Researcher: The target is the proteic killer suppression protein from Pseudoxanthomonas winnipegensis: MHITFADAQVRDLCEKSRAAKRHLGDDAAAILHSRLSDLSVAEGIEELPFVISMSGPEKGTIALQDGWLIECTFSSGEPGKPVKGVKIDRIRLHE

The starting antibody Fv, numbered sequentially along each chain, is: VH: QVQLVQSGAEVVKPGASVKVSCKASGYDTSPRLIHWVRQAPGQGLEWIGSIVRSYRKRNYAQKFQGRATLTVDTSISTAYMELSRLRSDDTAVYYCTRLIIIDYILEMVWGKGTTVTVSS VL: DIVMTQTPLSLSVTPGQPASISCKSSQSLLSDGEDAYLSWYLQKPGQSPQSLIYKISNRVSGVPDRFSGSGSGTDFTLKISRVEAEDVGVYYCGQRQGYTLTFGSGTKVEIK

Co-folded model of the target and the binder:
């Protein structure tokens, strides 16, 4: 699926390894980029190799290490159709 | 609501092969991730393997490596499990199962099963 | 590679009484900060398995609230607060890691 970002800070964390490591730590940064690589290849949520929590038709949460998580919004599509894109909304600490 | 329709029961001879089909009916017919599981008479559930379309992966339990072949024909939304060099202990009910989204919930949906009997 | 050990292998329960089924994994199913894909299935006599619980504690739509799942790490439990005649069958725990599935041996639940 195609990946977009809510703002420039989110984009920098997702695209720049040094920025991600500085903000999240080494382990969470590595998992972030692994999750993004998996998202870029998948055409459906069911194909993802990691646990994802859905909070409505389009909203998802993906846990990272050290209490970090990704909040994301999947593009609108009919249930069971290919997911065209995902927007990374936020990368935040749990709670 | 969503059903997985499997091919009919088969009786085959030892040393032969069998090919079981699985097609989704309902609103989600795209076979992006399919698992295959079998159950011998009076026994528990045994995972055979899985096929993942977008990642181009086929995964097999070690016991079935080299005997099982998983394929998908996307033109007819049908998954297949082929098991070769059949033995009497391959007699079982063979299930396909899929992870689907129903009311925002990721749920495993199971086929009705295909009985395969290996008999001389 | 993960072994799921399920106990007891069978239960005979008076209607209206509780039932509890244990499932233990040979290694932790949780990593730091992640939920686990641990599920519970019911296979009624003559039927295919059907999902009851996903992600440890979440009931599948249409499953009565007398079913509850709990646990973490290596230890997981399915509870039926009041067993009914329609609850008869074999219960399986199952886990998913990536694209592999592993199942417990099953617990047969019967009515006394």
């Amino acid at each position: 699926m195609h990946i977009t970002f809510a703002d420039a800070q989110v984009r920098d964390l997702c695209e720049k390894s040094r920025a991600a490591k500085r903000h999240l730590g080494d382990d969470a940064a590595a998992i972030l980029h692994s999750r993004l690589s998996d998202l870029s290849v998948a055409e459906g949520i069911e194909e993802l190799p990691f646990v994802i929590s859905m909070s409505g038709p389009e909203k998802g949460t993906i846990a990272l290490q050290d209490g970090w998580l990704i909040e994301c919004t999947f593009s609108s599509g009919e249930p069971g159709k290919p997911v065209k894109g995902v927007k990374i909304d936020r990368i935040r600490l749990h709670e | 609501q969503v059903q997985l329709v499997q091919s009919g029961a088969e009786v085959v001879k030892p040393g032969a092969s069998v090919k079981v089909s699985c097609k989704a009916s309902g609103y989600d017919t795209s076979p992006r991730l399919i698992h295959w599981v079998r159950q011998a008479p009076g026994q528990g559930l045994e995972w055979i393997g899985s096929i993942v379309r977008s990642y181009r992966k086929r995964n097999y339990a070690q016991k079935f490596q080299g005997r099982a072949t998983l394929t998908v024909d996307t033109s007819i939304s049908t998954a297949y499990m082929e098991l070769s060099r059949l033995r009497s202990d391959d007699t079982a009910v063979y299930y396909c199962t899929r992870l689907i989204i129903i009311d925002y919930i990721l749920e495993m949906v199971w086929g009705k099963g295909t009985t395969v009997t290996v008999s001389s | 590679d993960i072994v799921m050990t399920q106990t007891p292998l069978s239960l005979s329960v008076t209607p209206g009484q509780p039932a509890s089924i244990s499932c233990k994994s040979s290694q932790s199913l949780l990593s730091d900060g992640e939920d686990a894909y641990l599920s519970w299935y019911l296979q009624k006599p003559g039927q295919s398995p059907q999902s009851l619980i996903y992600k440890i504690s979440n009931r599948v739509s249409g499953v009565p609230d007398r079913f509850s799942g709990s646990g973490s790490g290596t230890d997981f439990t399915l509870k039926i607060s009041r067993v009914e005649a329609e609850d008869v069958g074999v219960y399986y725990c199952g886990q998913r890691q990536g694209y592999t599935l592993t199942f417990g041996s099953g617990t047969k639940v019967e009515i006394k």

Modeller: Every structure and binding effect here is computed rather than measured.

Researcher: Rank VH I101Y + VL Y99W against the starting design: which binds more strongly?

Modeller: The candidate is predicted to be stronger and becomes the reference. VH 101 still rests against target I45, while VL 99 keeps its contact with target P49 and its hydrogen bond to the target E47 backbone. VH Y55 gains a hydrogen bond to target D38, and VL K55 loses contact with target V51. Larger side chains may pack better, but this pair cannot show which swap matters.

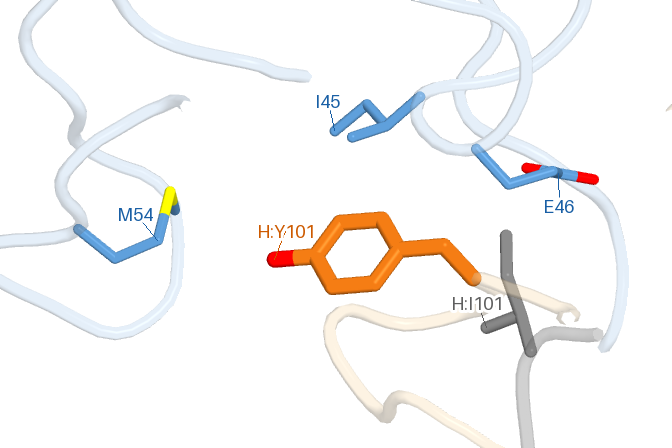
VH I101Y near target I45, E46 and M54, with the old binder overlaid on the new pose (old side chain gray, new orange, target blue). Only one of the repeated predictions is pictured each time, with dashes for its possible hydrogen bonds; the description keeps to bonds found in a majority of the models.

Researcher: Is VL E34V likely to make the binder stickier?

Modeller: Yes, it is predicted to be stickier, and the swap is kept. Neither residue touches the target steadily, though VL S31 now meets target V51. Shedding a negative charge may help against this acidic site.

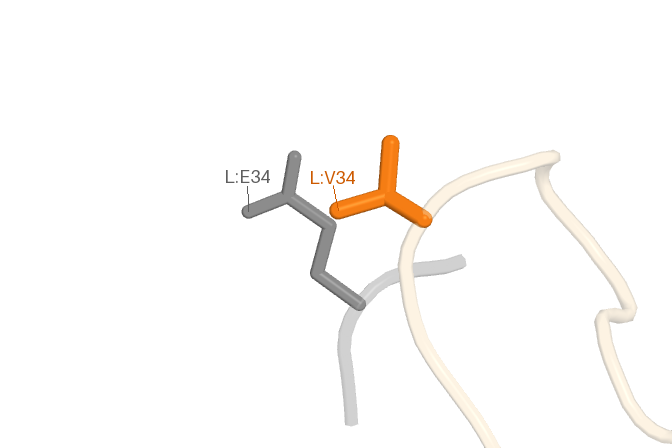
VL E34V, with no target residue close enough to draw.

Researcher: Should VL K55R go into affinity maturation?

Modeller: It is optional; predicted binding is unaffected, so lysine stays. Its hydrogen bond to target S53 becomes a glancing contact with arginine, suggesting that bond is dispensable.

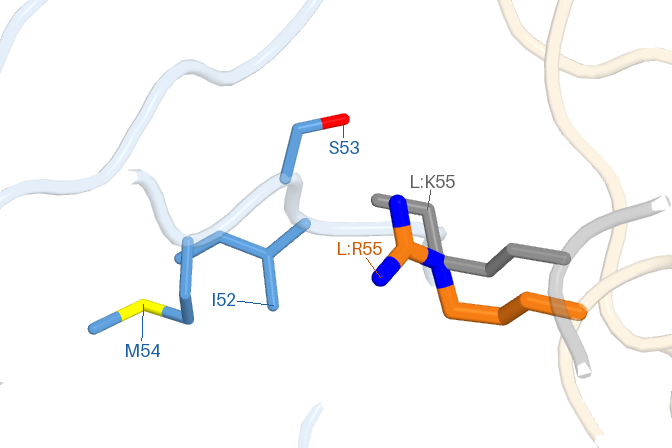
VL K55R near target I52, S53 and M54.

Researcher: With VH L99F + VL Y37R, should we expect improvement?

Modeller: No, expect a decline. VH L99 packs against target E46, which phenylalanine only grazes. VL 37 still touches target V51, but its hydrogen bond moves along the target backbone from I52 to P49. Other contacts with target I45, L48 and V51 disappear. Either swap could be responsible, and neither is kept.

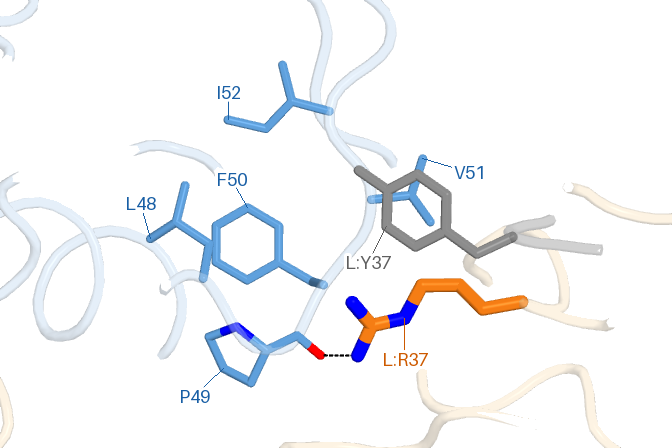
VL Y37R beside target L48 through I52.

Researcher: Evaluate VH Y101I: better, worse or equivalent?

Modeller: Equivalent in the predictions, so tyrosine stays. It lies against target I45 and M54, whereas isoleucine only brushes I45, and VL R96 loses its hydrogen bond to the target L48 backbone. Since this reversal costs so little, VL Y99W probably supplies the earlier pair's gain.

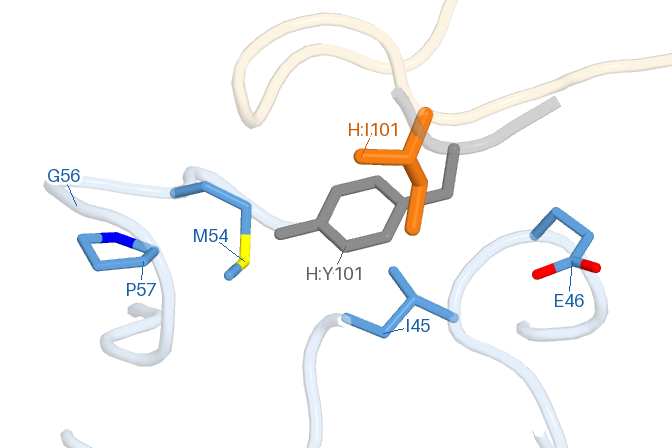
VH Y101I near target I45, E46 and M54.

Researcher: True or false: VH Y55F would outperform the reference.

Modeller: True, it is predicted to, and it becomes the new reference. The ring still sits against target D38, V41, A42 and E47, while the hydrogen bonds to D38 vanish. VH S54 also reaches target V41. Perhaps those bonds do not repay the cost of stripping water from the hydroxyl.

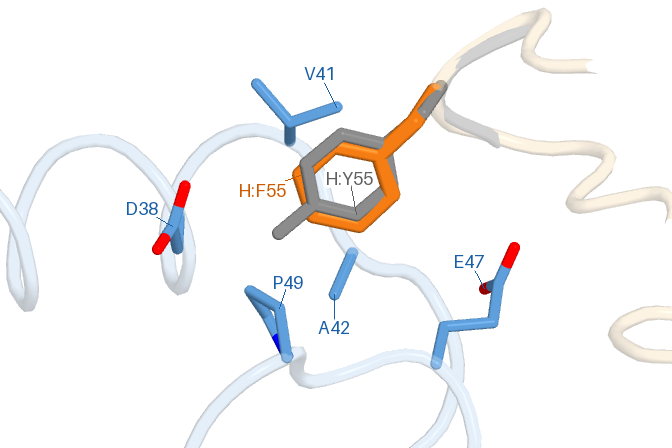
VH Y55F near target D38, V41, A42 and E47.

Researcher: Which binds more strongly, VH R32L or the reference?

Modeller: The reference, by a wide predicted margin. Arginine lies along target E43, E46 and E47 and forms a salt bridge with E46. With leucine the binder docks differently, placing that residue against target D38, V41 and A42. The positive charge may anchor the original pose.

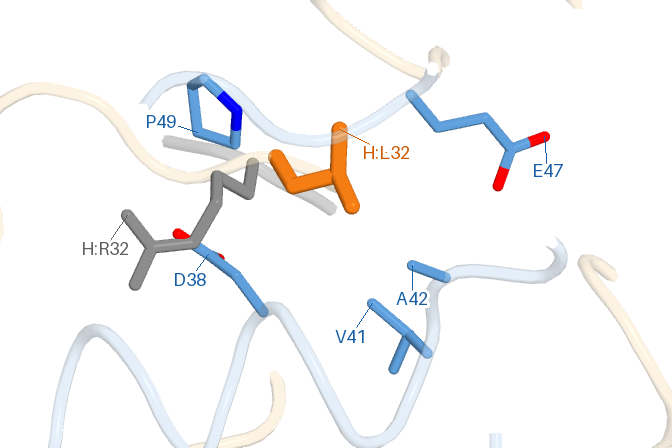
VH R32L near target D38, V41 and A42, with the old binder overlaid on the new pose.

Researcher: Is VH Y101H likely to add stickiness?

Modeller: No, modelled binding is unchanged, and the reference stands. Histidine keeps target I45 but gives up M54, while VL S31 leaves target V51. The M54 contact again seems unnecessary.

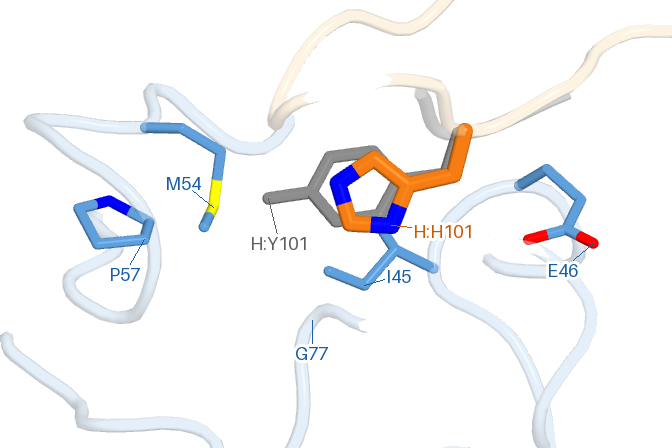
VH Y101H near target I45, E46 and M54.

Researcher: Does VH Y104F belong in affinity maturation?

Modeller: No, it is predicted to undermine binding. The ring slides from target G56 and P57 to P57 and E58, and VH L106 loses target I45. The hydroxyl may help position this loop, though it shows no hydrogen bond to the target.

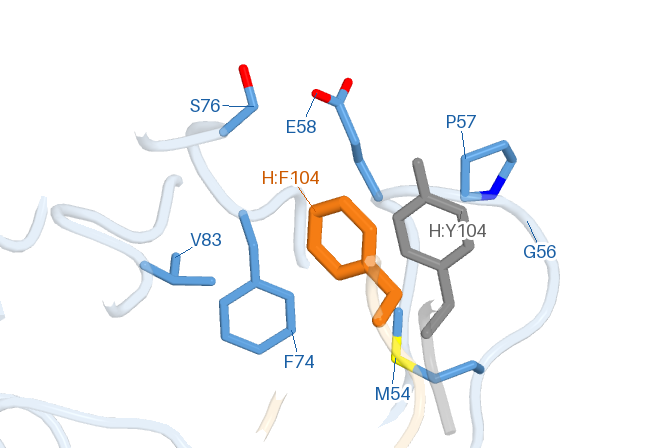
VH Y104F near target G56, P57 and E58.

Researcher: If we introduce VH L33I + VH L99F, should the binder improve?

Modeller: No, expect no meaningful change, so both leucines stay. VH 33 still meets target E46, while VH F99 hardly reaches it. Contact between VH L106 and target I45 goes, as do hydrogen bonds from VL D35 and Y37 to target S53 and I52. These losses leave the tie unexplained, but it points toward VL Y37R as the earlier pair's liability.

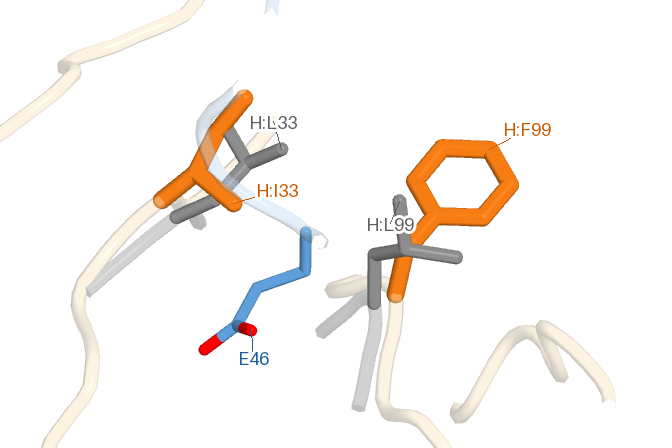
VH L33I + VH L99F beside target E46.

Researcher: Is VH Y27L better, worse or equivalent?

Modeller: It is computed to be equivalent and is not adopted. Both side chains rest on target P79, which apparently needs no aromatic partner.

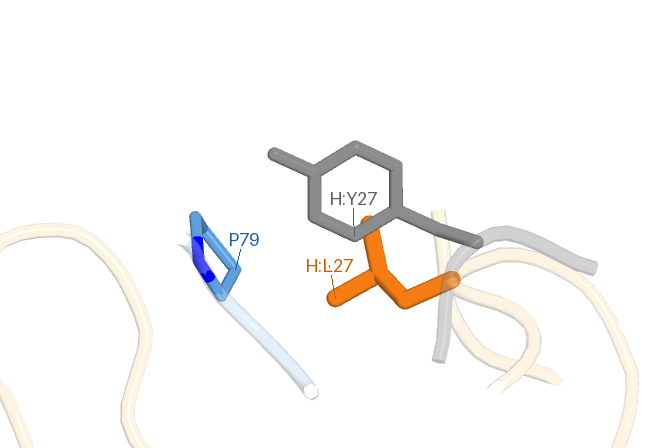
VH Y27L beside target P79.

Researcher: True or false: VH R32G would beat the reference.

Modeller: False, it is predicted to fall far short. Glycine loses the salt bridge to target E46 and only skims E47. Contacts elsewhere with target V41, V51 and G80 also go, suggesting arginine steadies the wider interface.

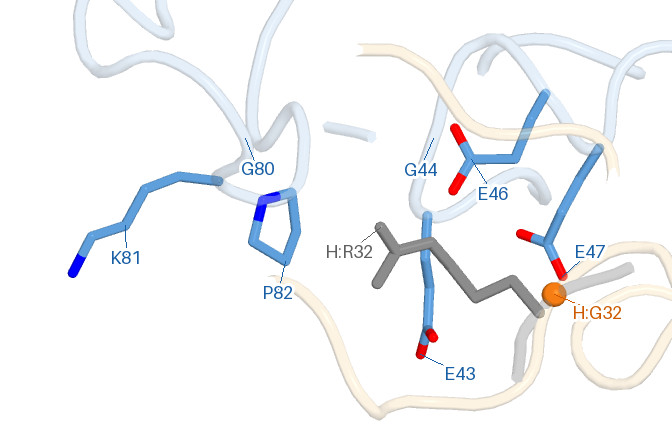
VH R32G near target E43, E46 and E47.

Researcher: How does VL V34I rank against the reference?

Modeller: Their predicted binding is equivalent, so valine remains. Valine grazes target A63 and H94, while isoleucine settles against H94. Removing glutamate may matter more here than adding hydrophobic surface.

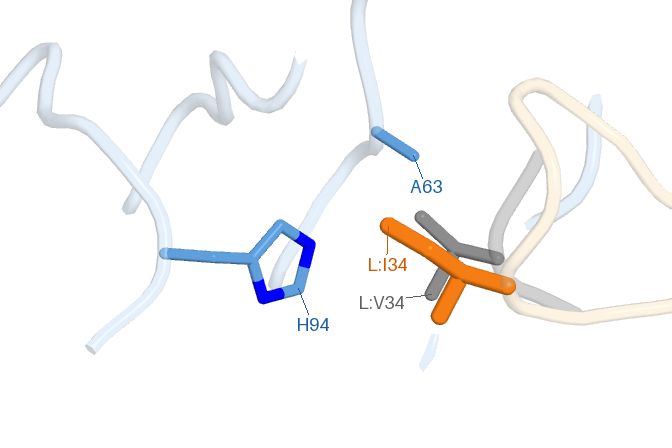
VL V34I near target A63 and H94.

Researcher: Would VL Y37K make the binder stickier?

Modeller: No, it is predicted to be far less sticky. Tyrosine presses against target V51 and hydrogen-bonds to the I52 backbone, a combination flexible lysine may not reproduce. The candidate cannot be placed reliably, so its contacts are unknown.

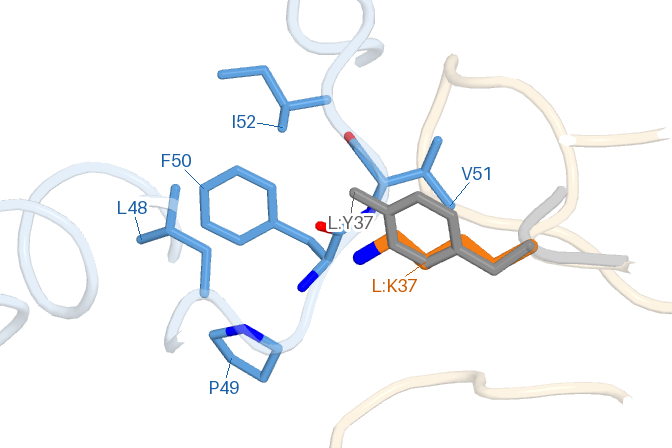
VL Y37K overlaid on the earlier design's pose, beside target L48 through I52.

Researcher: Should VH L33W enter affinity maturation?

Modeller: No, predicted binding drops sharply. Leucine touches target E46; tryptophan also reaches E47, but the pose shifts. VH D28 loses target G80 and VH L106 loses target I45. The ring is probably too bulky here.

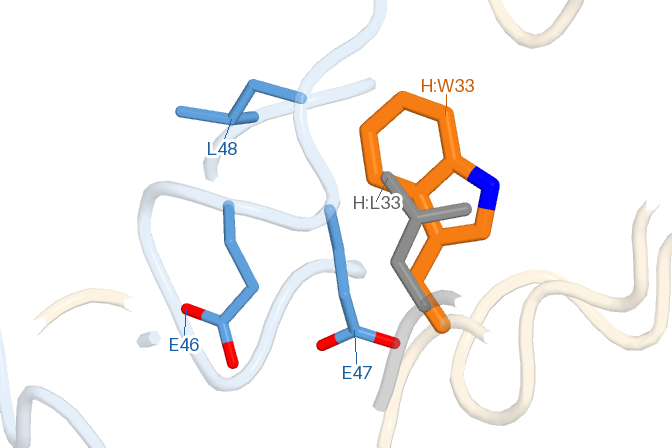
VH L33W near target E46, E47 and L48.

Researcher: Should we expect improvement from VH R32N + VL D35E?

Modeller: No, expect a steep decline. In the reference, VH R32 pairs with target E46, while VL D35 touches target V51 and hydrogen-bonds to S53. This candidate's pose is too uncertain to interpret. Losing arginine is a plausible cause, but the two effects cannot be separated.

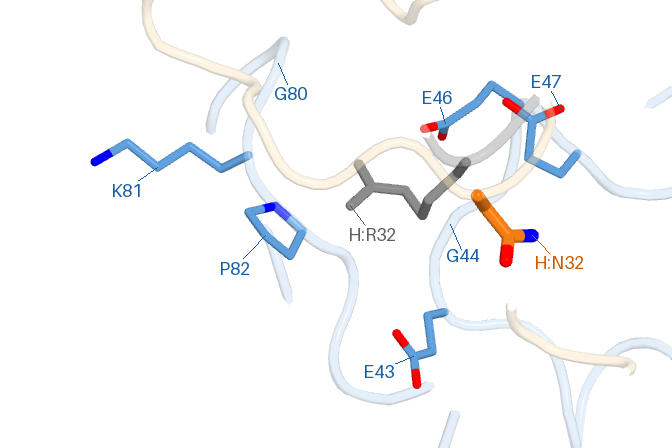
VH R32N near target E43, E46 and E47.

Researcher: Evaluate VH R32Y: better, worse or equivalent?

Modeller: Worse, by prediction. Tyrosine retains target E43 and E47 and adds P82, but lacks the E46 salt bridge. Other contacts with target E46, V41 and M54 disappear. Packing seems unable to replace the charge.

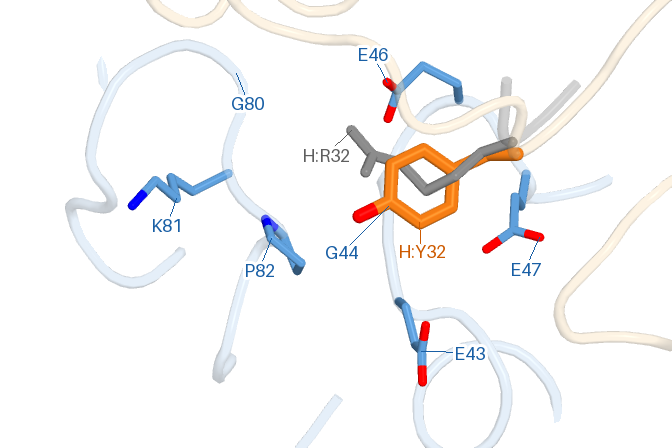
VH R32Y near target E43, E46, E47 and P82.

Researcher: Which design is best overall?

Modeller: The one carrying VH Y55F + VH I101Y + VL E34V + VL Y99W. It is predicted to bind far better than the start, with a confidently modelled interface: VH: QVQLVQSGAEVVKPGASVKVSCKASGYDTSPRLIHWVRQAPGQGLEWIGSIVRSFRKRNYAQKFQGRATLTVDTSISTAYMELSRLRSDDTAVYYCTRLIYIDYILEMVWGKGTTVTVSS VL: DIVMTQTPLSLSVTPGQPASISCKSSQSLLSDGVDAYLSWYLQKPGQSPQSLIYKISNRVSGVPDRFSGSGSGTDFTLKISRVEAEDVGVYYCGQRQGWTLTFGSGTKVEIK

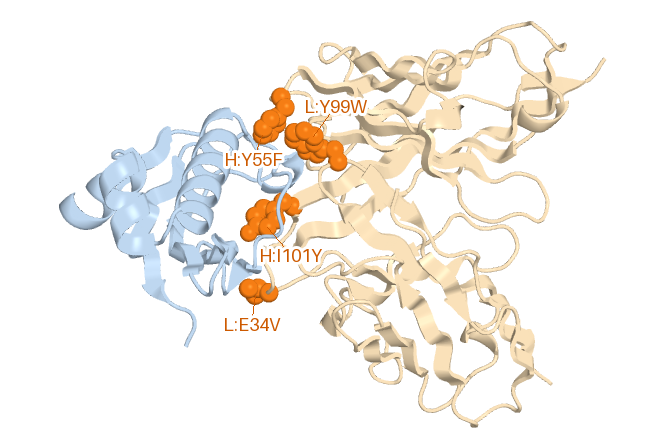
The final complex, with the target pale blue, the binder pale orange and side chains that differ from the start as orange spheres.

Researcher: What does this target want from a binder?

Modeller: The predictions favor arginine at VH 32, facing target E43, E46 and E47, beside a modest aliphatic residue at VH 33. They also favor particular aromatics: phenylalanine at VH 55 against target V41 and A42, tyrosine at VH 104 against target G56 and P57, tyrosine at VL 37 along target V51 and I52, and probably tryptophan at VL 99 on target P49. Valine or isoleucine suits VL 34, while VH 27, VH 101 and VL 55 tolerate the alternatives tried. They argue against neutralizing VH 32, crowding VH 33, removing the VH Y104 hydroxyl, keeping glutamate at VL 34 or making VL 37 basic.